Interviewer: The starting design is a nanobody against a bacterial protein containing a methylated-DNA-[protein]-cysteine S-methyltransferase DNA binding domain.

The target sequence is: MSESHPLYQRIYALVRQIPPGKVATYGQIARLVGGCTPRMVGYAMAAVPNGSDVPWQRVINSRGGISPRANPFGELAQRALLEAEGIRFDENGRADLETCAWLGPDLI

The nanobody sequence is: QLQLVESGGGLVQAGGSMRLSCAASGTISNFVMGWHRQAPGKQRELVAKIGSSSSDYDDSVKGRFTISRDNTKNTVYLQMNSLKVEDTAVYYCAASLINRPNDIYWGQGTQVTVSS

A model of the two together, with the target as the first chain:
Amino acid sequence: MSESHPLYQRIYALVRQIPPGKVATYGQIARLVGGCTPRMVGYAMAAVPNGSDVPWQRVINSRGGISPRANPFGELAQRALLEAEGIRFDENGRADLETCAWLGPDLI
Amino acid sequence: QLQLVESGGGLVQAGGSMRLSCAASGTISNFVMGWHRQAPGKQRELVAKIGSSSSDYDDSVKGRFTISRDNTKNTVYLQMNSLKVEDTAVYYCAASLINRPNDIYWGQGTQVTVSS
Repeated sequence: MSESHPLYQRIYALVRQIPPGKVATYGQIARLVGGCTPRMVGYAMAAVPNGSDVPWQRVINSRGGISPRANPFGELAQRALLEAEGIRFDENGRADLETCAWLGPDLI
Repeated sequence: QLQLVESGGGLVQAGGSMRLSCAASGTISNFVMGWHRQAPGKQRELVAKIGSSSSDYDDSVKGRFTISRDNTKNTVYLQMNSLKVEDTAVYYCAASLINRPNDIYWGQGTQVTVSS
């Protein structure tokens, strides 16, 4: 019987709604999902399987930066994916959230 | 399946310089590339990594080592200057697809020995 994580599936459903070229913060996702913390969102992003359609790369920290991970290449991989979607990073490794922040899912 | 072959290692005196190369068996433009090292009795540690537009270094090598890549030659380099005895290790080239960062390809390693 395969294991599932109901919280992760709710997080993934929301993250799939982030369009290419937009990003959300861990805190934004946590608030919209409810019943979880930004750290738990981070764990869910790290657990996305290879080949999944979940755009984990579109979730970044509240400073507009990419957080370090246990995978030593994860930061640069995430940056490369976001750059391919048209997001620019400044010399401090931060995206301009005023221009690329996702406004959240459509209401109703 | 990407294969990585390191070269350029050997014996060098402290304060000297050495350049490592990593030849890839295929196109590397969609990969994050990096160098790790493993000293005797120690765990393998990241030395440097390079993406499409940026690079990053372990604090112990900043200002002394430079990673670069030539996508037309499918090759990654590590220029090592001001070498110290504590830089002695087996150096490994590593690569990961940007959309599958948990799948890491490793080279066989090349020995770097820094003598005083």

How does it sit on the target?

Designer: Every structure and binding effect here is a computational prediction, with nothing measured. Numbering runs sequentially along each chain, without an antibody scheme.

The binder's Val32, His36, Lys49, Ala94 and Ser96 gather around target Phe73, on a helix, and Lys49 also forms a salt bridge with target Glu75. In CDR2, Ser52 and Ser53 hydrogen-bond to target Glu83. CDR3 lies against the helix and makes hydrogen bonds to target loop residues Asn50 and Asn71.

Interviewer: The first round is Ala94→Ile, in CDR3, where alanine touches target Phe73. Should I expect it to boost binding?

Designer: No, expect a steep decline. The variant has no reliable modelled pose. Isoleucine is probably too bulky for the space beside the ring, and the parent stays as it is.

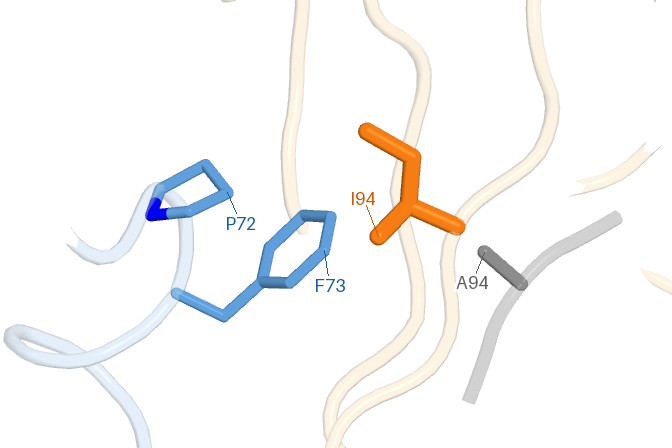
Ala94→Ile beside target Pro72 and Phe73, with the old side chain gray, the new one orange and target residues blue. The close-ups each come from a single predicted structure, whose polar contacts are dashed; the discussion ignores those that don't recur across predictions.

Interviewer: Binder Ser96, in the same loop, also touches target Phe73. Tell me what Ser96→Ala does to affinity.

Designer: It raises predicted affinity, so this becomes the parent. Alanine keeps the contact, although binder His36 loses its own with that ring. Removing a polar hydroxyl probably gives the aromatic side chain a more suitable neighbour.

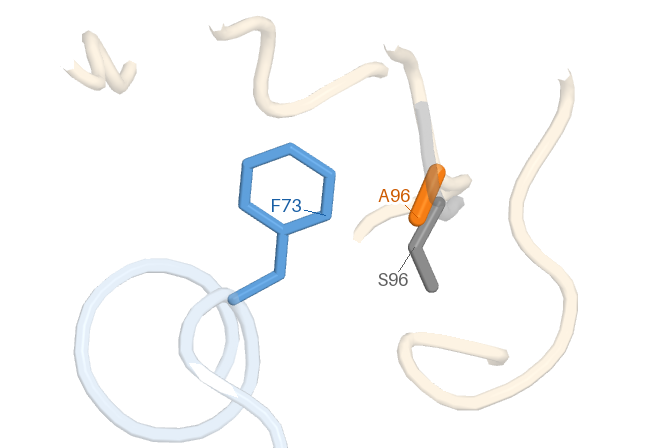
Ser96→Ala beside target Phe73.

Interviewer: Lys49, in CDR2, hydrogen-bonds to the backbone of target Pro72 and rests against Phe73 and Leu76. Does Lys49→Trp tend to improve or spoil binding?

Designer: It is predicted to spoil it badly, and no dependable pose emerges. A broad, rigid indole likely cannot follow lysine's slender path to the backbone.

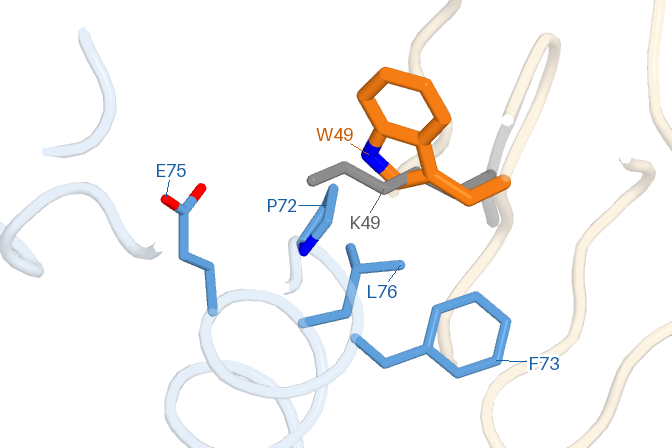
Lys49→Trp with target Pro72, Phe73, Glu75 and Leu76.

Interviewer: Should I expect a boost from Lys49→Glu, which puts a flexible acid in place of that hydrogen-bonding lysine?

Designer: No, expect a large decline. The binder cannot be placed with confidence. Charged glutamate cannot donate a hydrogen bond to a backbone carbonyl, and nearby target Glu75 may repel it.

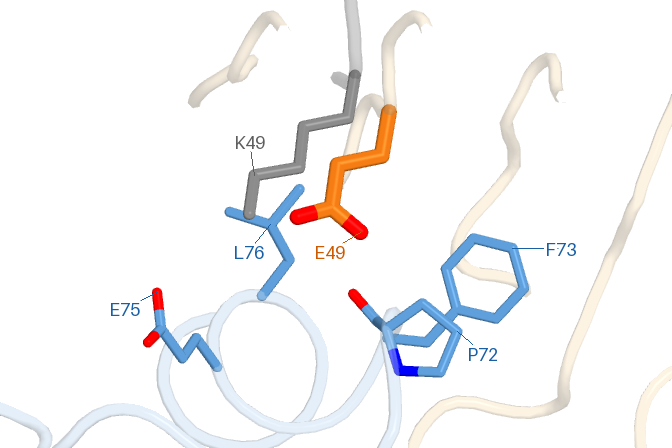
Lys49→Glu with target Pro72, Phe73, Glu75 and Leu76.

Interviewer: In CDR1, Val32 nestles against target Phe73, Leu76 and Ala77. What does Val32→Phe do to affinity?

Designer: It lowers predicted affinity sharply, leaving no clear binding arrangement. Valine seems to fill this space already, so a ring may push the helix away.

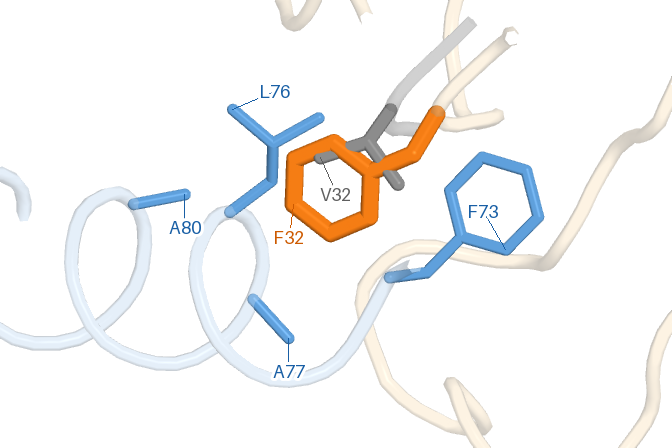
Val32→Phe with target Phe73, Leu76, Ala77 and Ala80.

Interviewer: Asp103, in CDR3, hydrogen-bonds to target Asn50. Would Asp103→Tyr improve binding or spoil it?

Designer: It is expected to spoil it. Tyrosine finds no consistent contact with the target, so the mutation appears to give up a polar interaction for nothing in return.

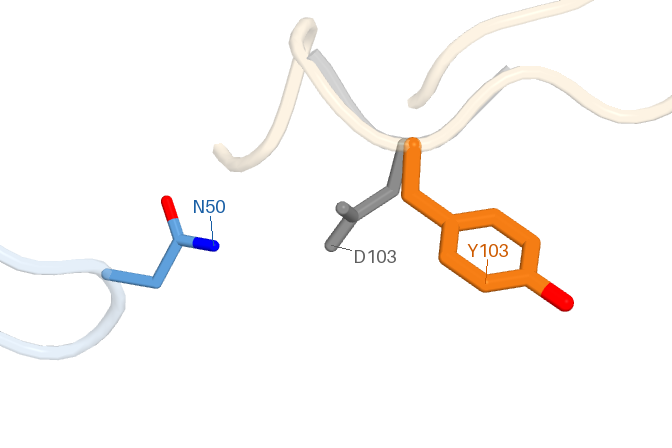
Asp103→Tyr beside target Asn50.

Interviewer: Pro101, also in CDR3, touches target Ala77 and makes a backbone hydrogen bond to target Asn71. Should I expect Pro101→Tyr to boost binding?

Designer: No, expect little change. Tyrosine keeps both interactions and also lies against target Trp56, Asn71, Phe73 and Gly74. The contacts do not explain why the wider footprint brings no gain. The parent keeps proline.

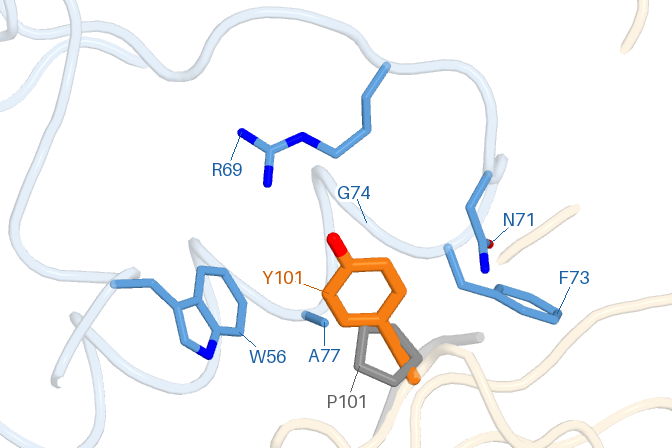
Pro101→Tyr with target Trp56, Arg69, Asn71, Phe73, Gly74 and Ala77.

Interviewer: Ile98, in CDR3, covers Ala77, Ala80 and Leu81 on the target helix. Tell me what Ile98→Tyr does to affinity.

Designer: It raises it in the prediction, and Tyr98 joins Ala96 in the parent. Tyrosine meets the same residues, and binder His36 regains contact with target Phe73. The small alanines probably leave a shallow hydrophobic surface that a flat ring covers well.

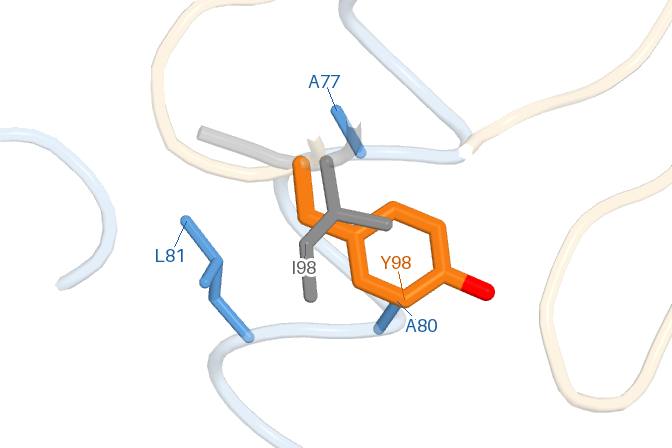
Ile98→Tyr with target Ala77, Ala80 and Leu81.

Interviewer: Back at binder Asp103 and its hydrogen bond to target Asn50, does Asp103→Asn help or harm binding?

Designer: It seems to do neither, as modelled, so aspartate stays. Asparagine only grazes Asn50, which suggests that neither the charge nor that bond is essential. Tyrosine's earlier cost may therefore owe more to its bulk than to the lost bond.

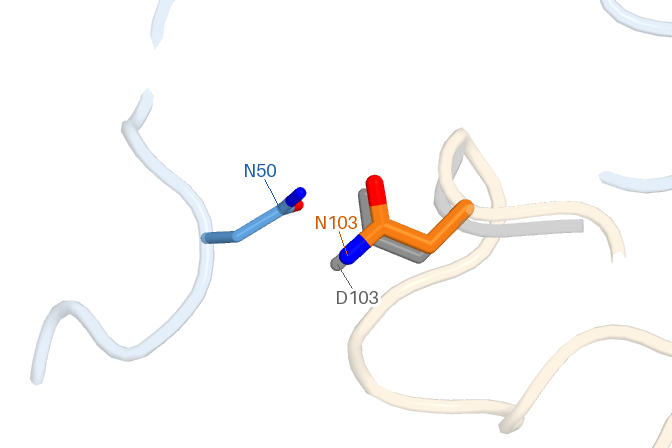
Asp103→Asn beside target Asn50.

Interviewer: In this parent, binder Lys49 lies along target Pro72, Phe73 and Leu76, still bonded to the Pro72 backbone. Is a boost likely from Lys49→Tyr?

Designer: No, expect a severe decline. Tyrosine touches the same residues, and binder framework residue Leu46 gains contact with target Pro72, but the hydrogen bond is gone. Together with tryptophan and glutamate, this suggests that the site needs lysine's flexible reach and positively charged, hydrogen-donating tip.

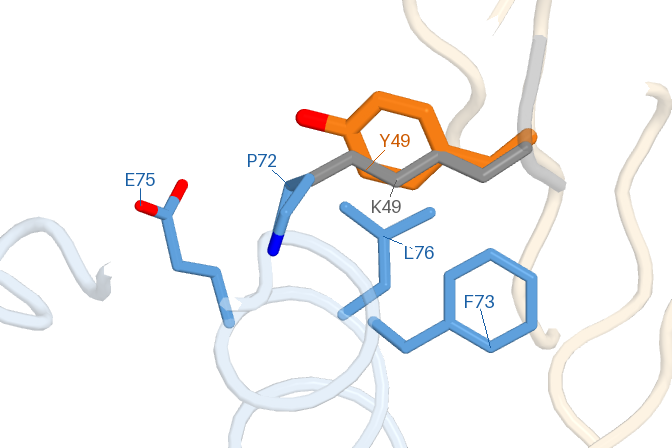
Lys49→Tyr with target Pro72, Phe73, Glu75 and Leu76.

Interviewer: Binder Ala94 still sits against target Phe73. What does Ala94→Ser do to affinity?

Designer: It leaves computed affinity about the same, and alanine is retained. Serine preserves the contact. Set beside the isoleucine result, that implies size matters more than polarity here.

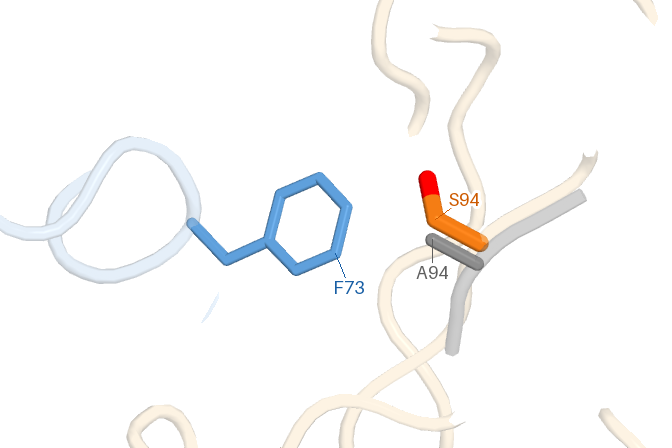
Ala94→Ser beside target Phe73.

Interviewer: Binder Pro101 now contacts target Trp56, Gly74 and Ala77, with its backbone bonded to target Asn71. Does Pro101→Gly tend to improve or spoil binding?

Designer: It spoils predicted binding greatly, and the pose becomes uncertain. Glycine removes the side chain and probably loosens the loop. Since tyrosine is tolerated, the need seems to be for some packing surface or restraint, which proline is not alone in supplying.

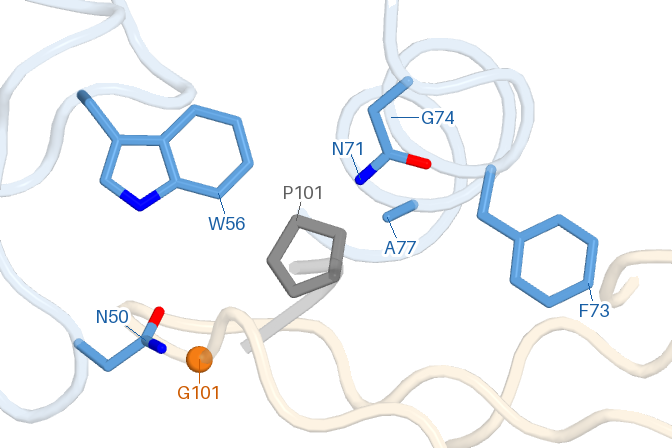
Pro101→Gly laid onto the parent's pose, with target Asn50, Trp56, Asn71, Phe73, Gly74 and Ala77.

Interviewer: Ile50, in CDR2, only brushes target Leu76. Should I expect Ile50→Thr to strengthen binding?

Designer: No, expect essentially no change. Threonine's contact is just as marginal, so probably neither side chain contributes much to the interface. The parent keeps isoleucine.

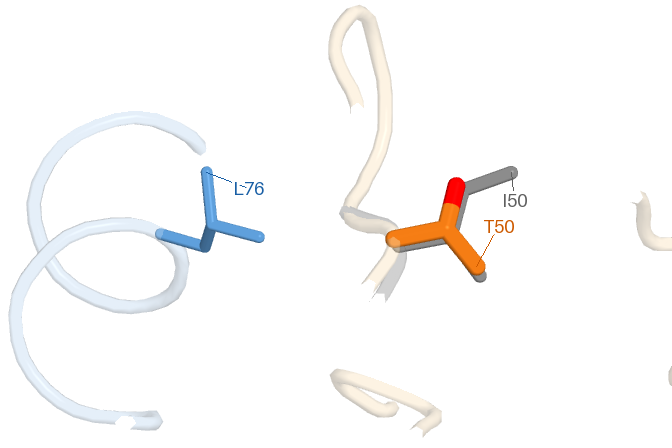
Ile50→Thr beside target Leu76.

Interviewer: Tell me what Ala96→Trp does, where the binder's alanine meets target Phe73.

Designer: It lowers predicted affinity drastically, with no trustworthy pose. Serine and alanine both fit here, whereas tryptophan likely takes up the room that the target's ring needs.

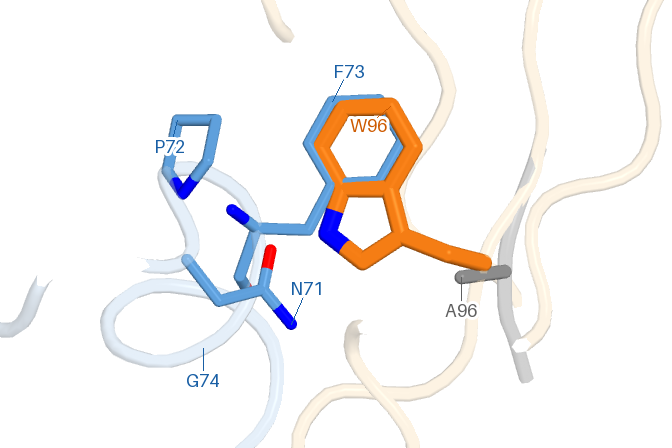
Ala96→Trp laid onto the parent's pose, with target Asn71, Pro72, Phe73 and Gly74.

Interviewer: Ser54, in CDR2, makes only glancing contact with target Leu76 and Arg79. Would Ser54→Val improve or spoil binding?

Designer: It is predicted to improve it, and Val54 is carried forward. Valine settles against Arg79. Arginine has a hydrocarbon stretch below its charged tip, which plausibly suits a compact nonpolar partner.

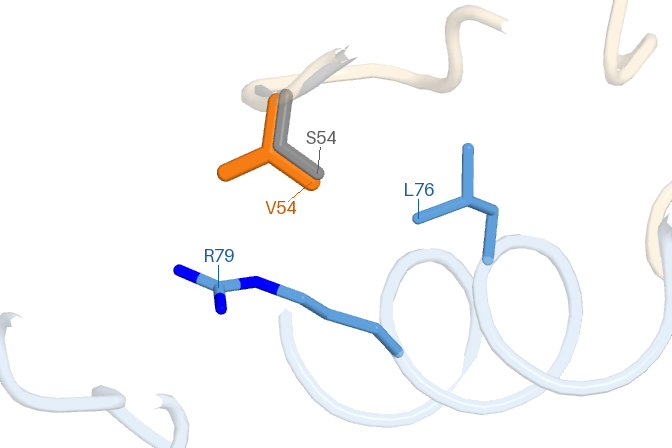
Ser54→Val with target Leu76 and Arg79.

Interviewer: With that valine resting on target Arg79, should I expect Val54→Trp to boost binding?

Designer: No, expect a large drop. No convincing pose is found, and the likely reason is that the indole is too big for this spot beside the helix. Valine stays.

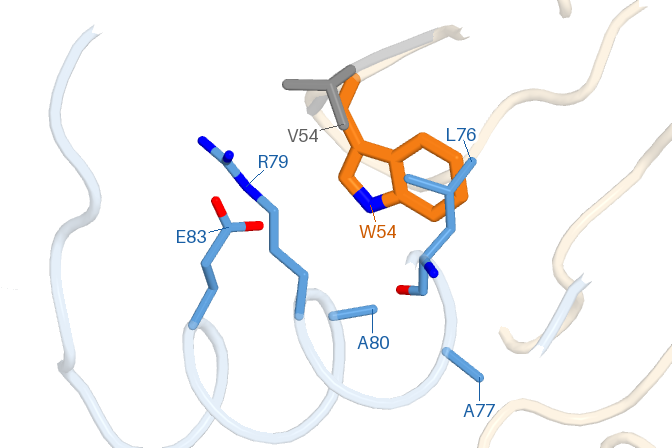
Val54→Trp laid onto the parent's pose, with target Leu76, Ala77, Arg79, Ala80 and Glu83.

Interviewer: Which design ranks best overall?

Designer: The one carrying Ser54→Val, Ser96→Ala and Ile98→Tyr. It ranks far above the start in predicted binding, and its interface is modelled with confidence.

Its sequence is: QLQLVESGGGLVQAGGSMRLSCAASGTISNFVMGWHRQAPGKQRELVAKIGSSVSDYDDSVKGRFTISRDNTKNTVYLQMNSLKVEDTAVYYCAAALYNRPNDIYWGQGTQVTVSS

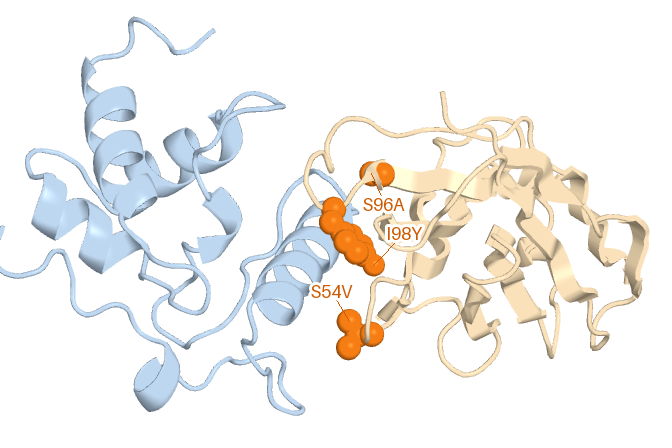
The whole final complex, with the target pale blue, the binder pale orange and the changed side chains Val54, Ala96 and Tyr98 as orange spheres.

Interviewer: What does this target want from a binder?

Designer: The predictions favor a close-fitting pocket around target Phe73, lined by binder Val32, His36, Lys49 and small residues at 94 and 96. Alanine or serine serves at 94, while alanine is preferred at 96. Lysine at 49, bonded to the target Pro72 backbone, outperforms every replacement tried.

Along the helix, they favor tyrosine at binder position 98, over target Ala77, Ala80 and Leu81, and a compact hydrophobic residue at binder position 54, against target Arg79. Binder position 101 accepts proline or tyrosine, and 103 accepts a short polar side chain, aspartate or asparagine. Hydrogen bonds from binder Ser52 and Ser53 to target Glu83, and from binder Asn102 to target Asn71, are present in the best design, though no mutation tests their worth.

The predictions argue against added bulk at binder positions 32, 94, 96 and 103, tryptophan at 54, glycine at 101, and aromatic or acidic residues at 49. Touching more of the target is not enough on its own: the favored side chains appear to match both the room available and the chemistry they face.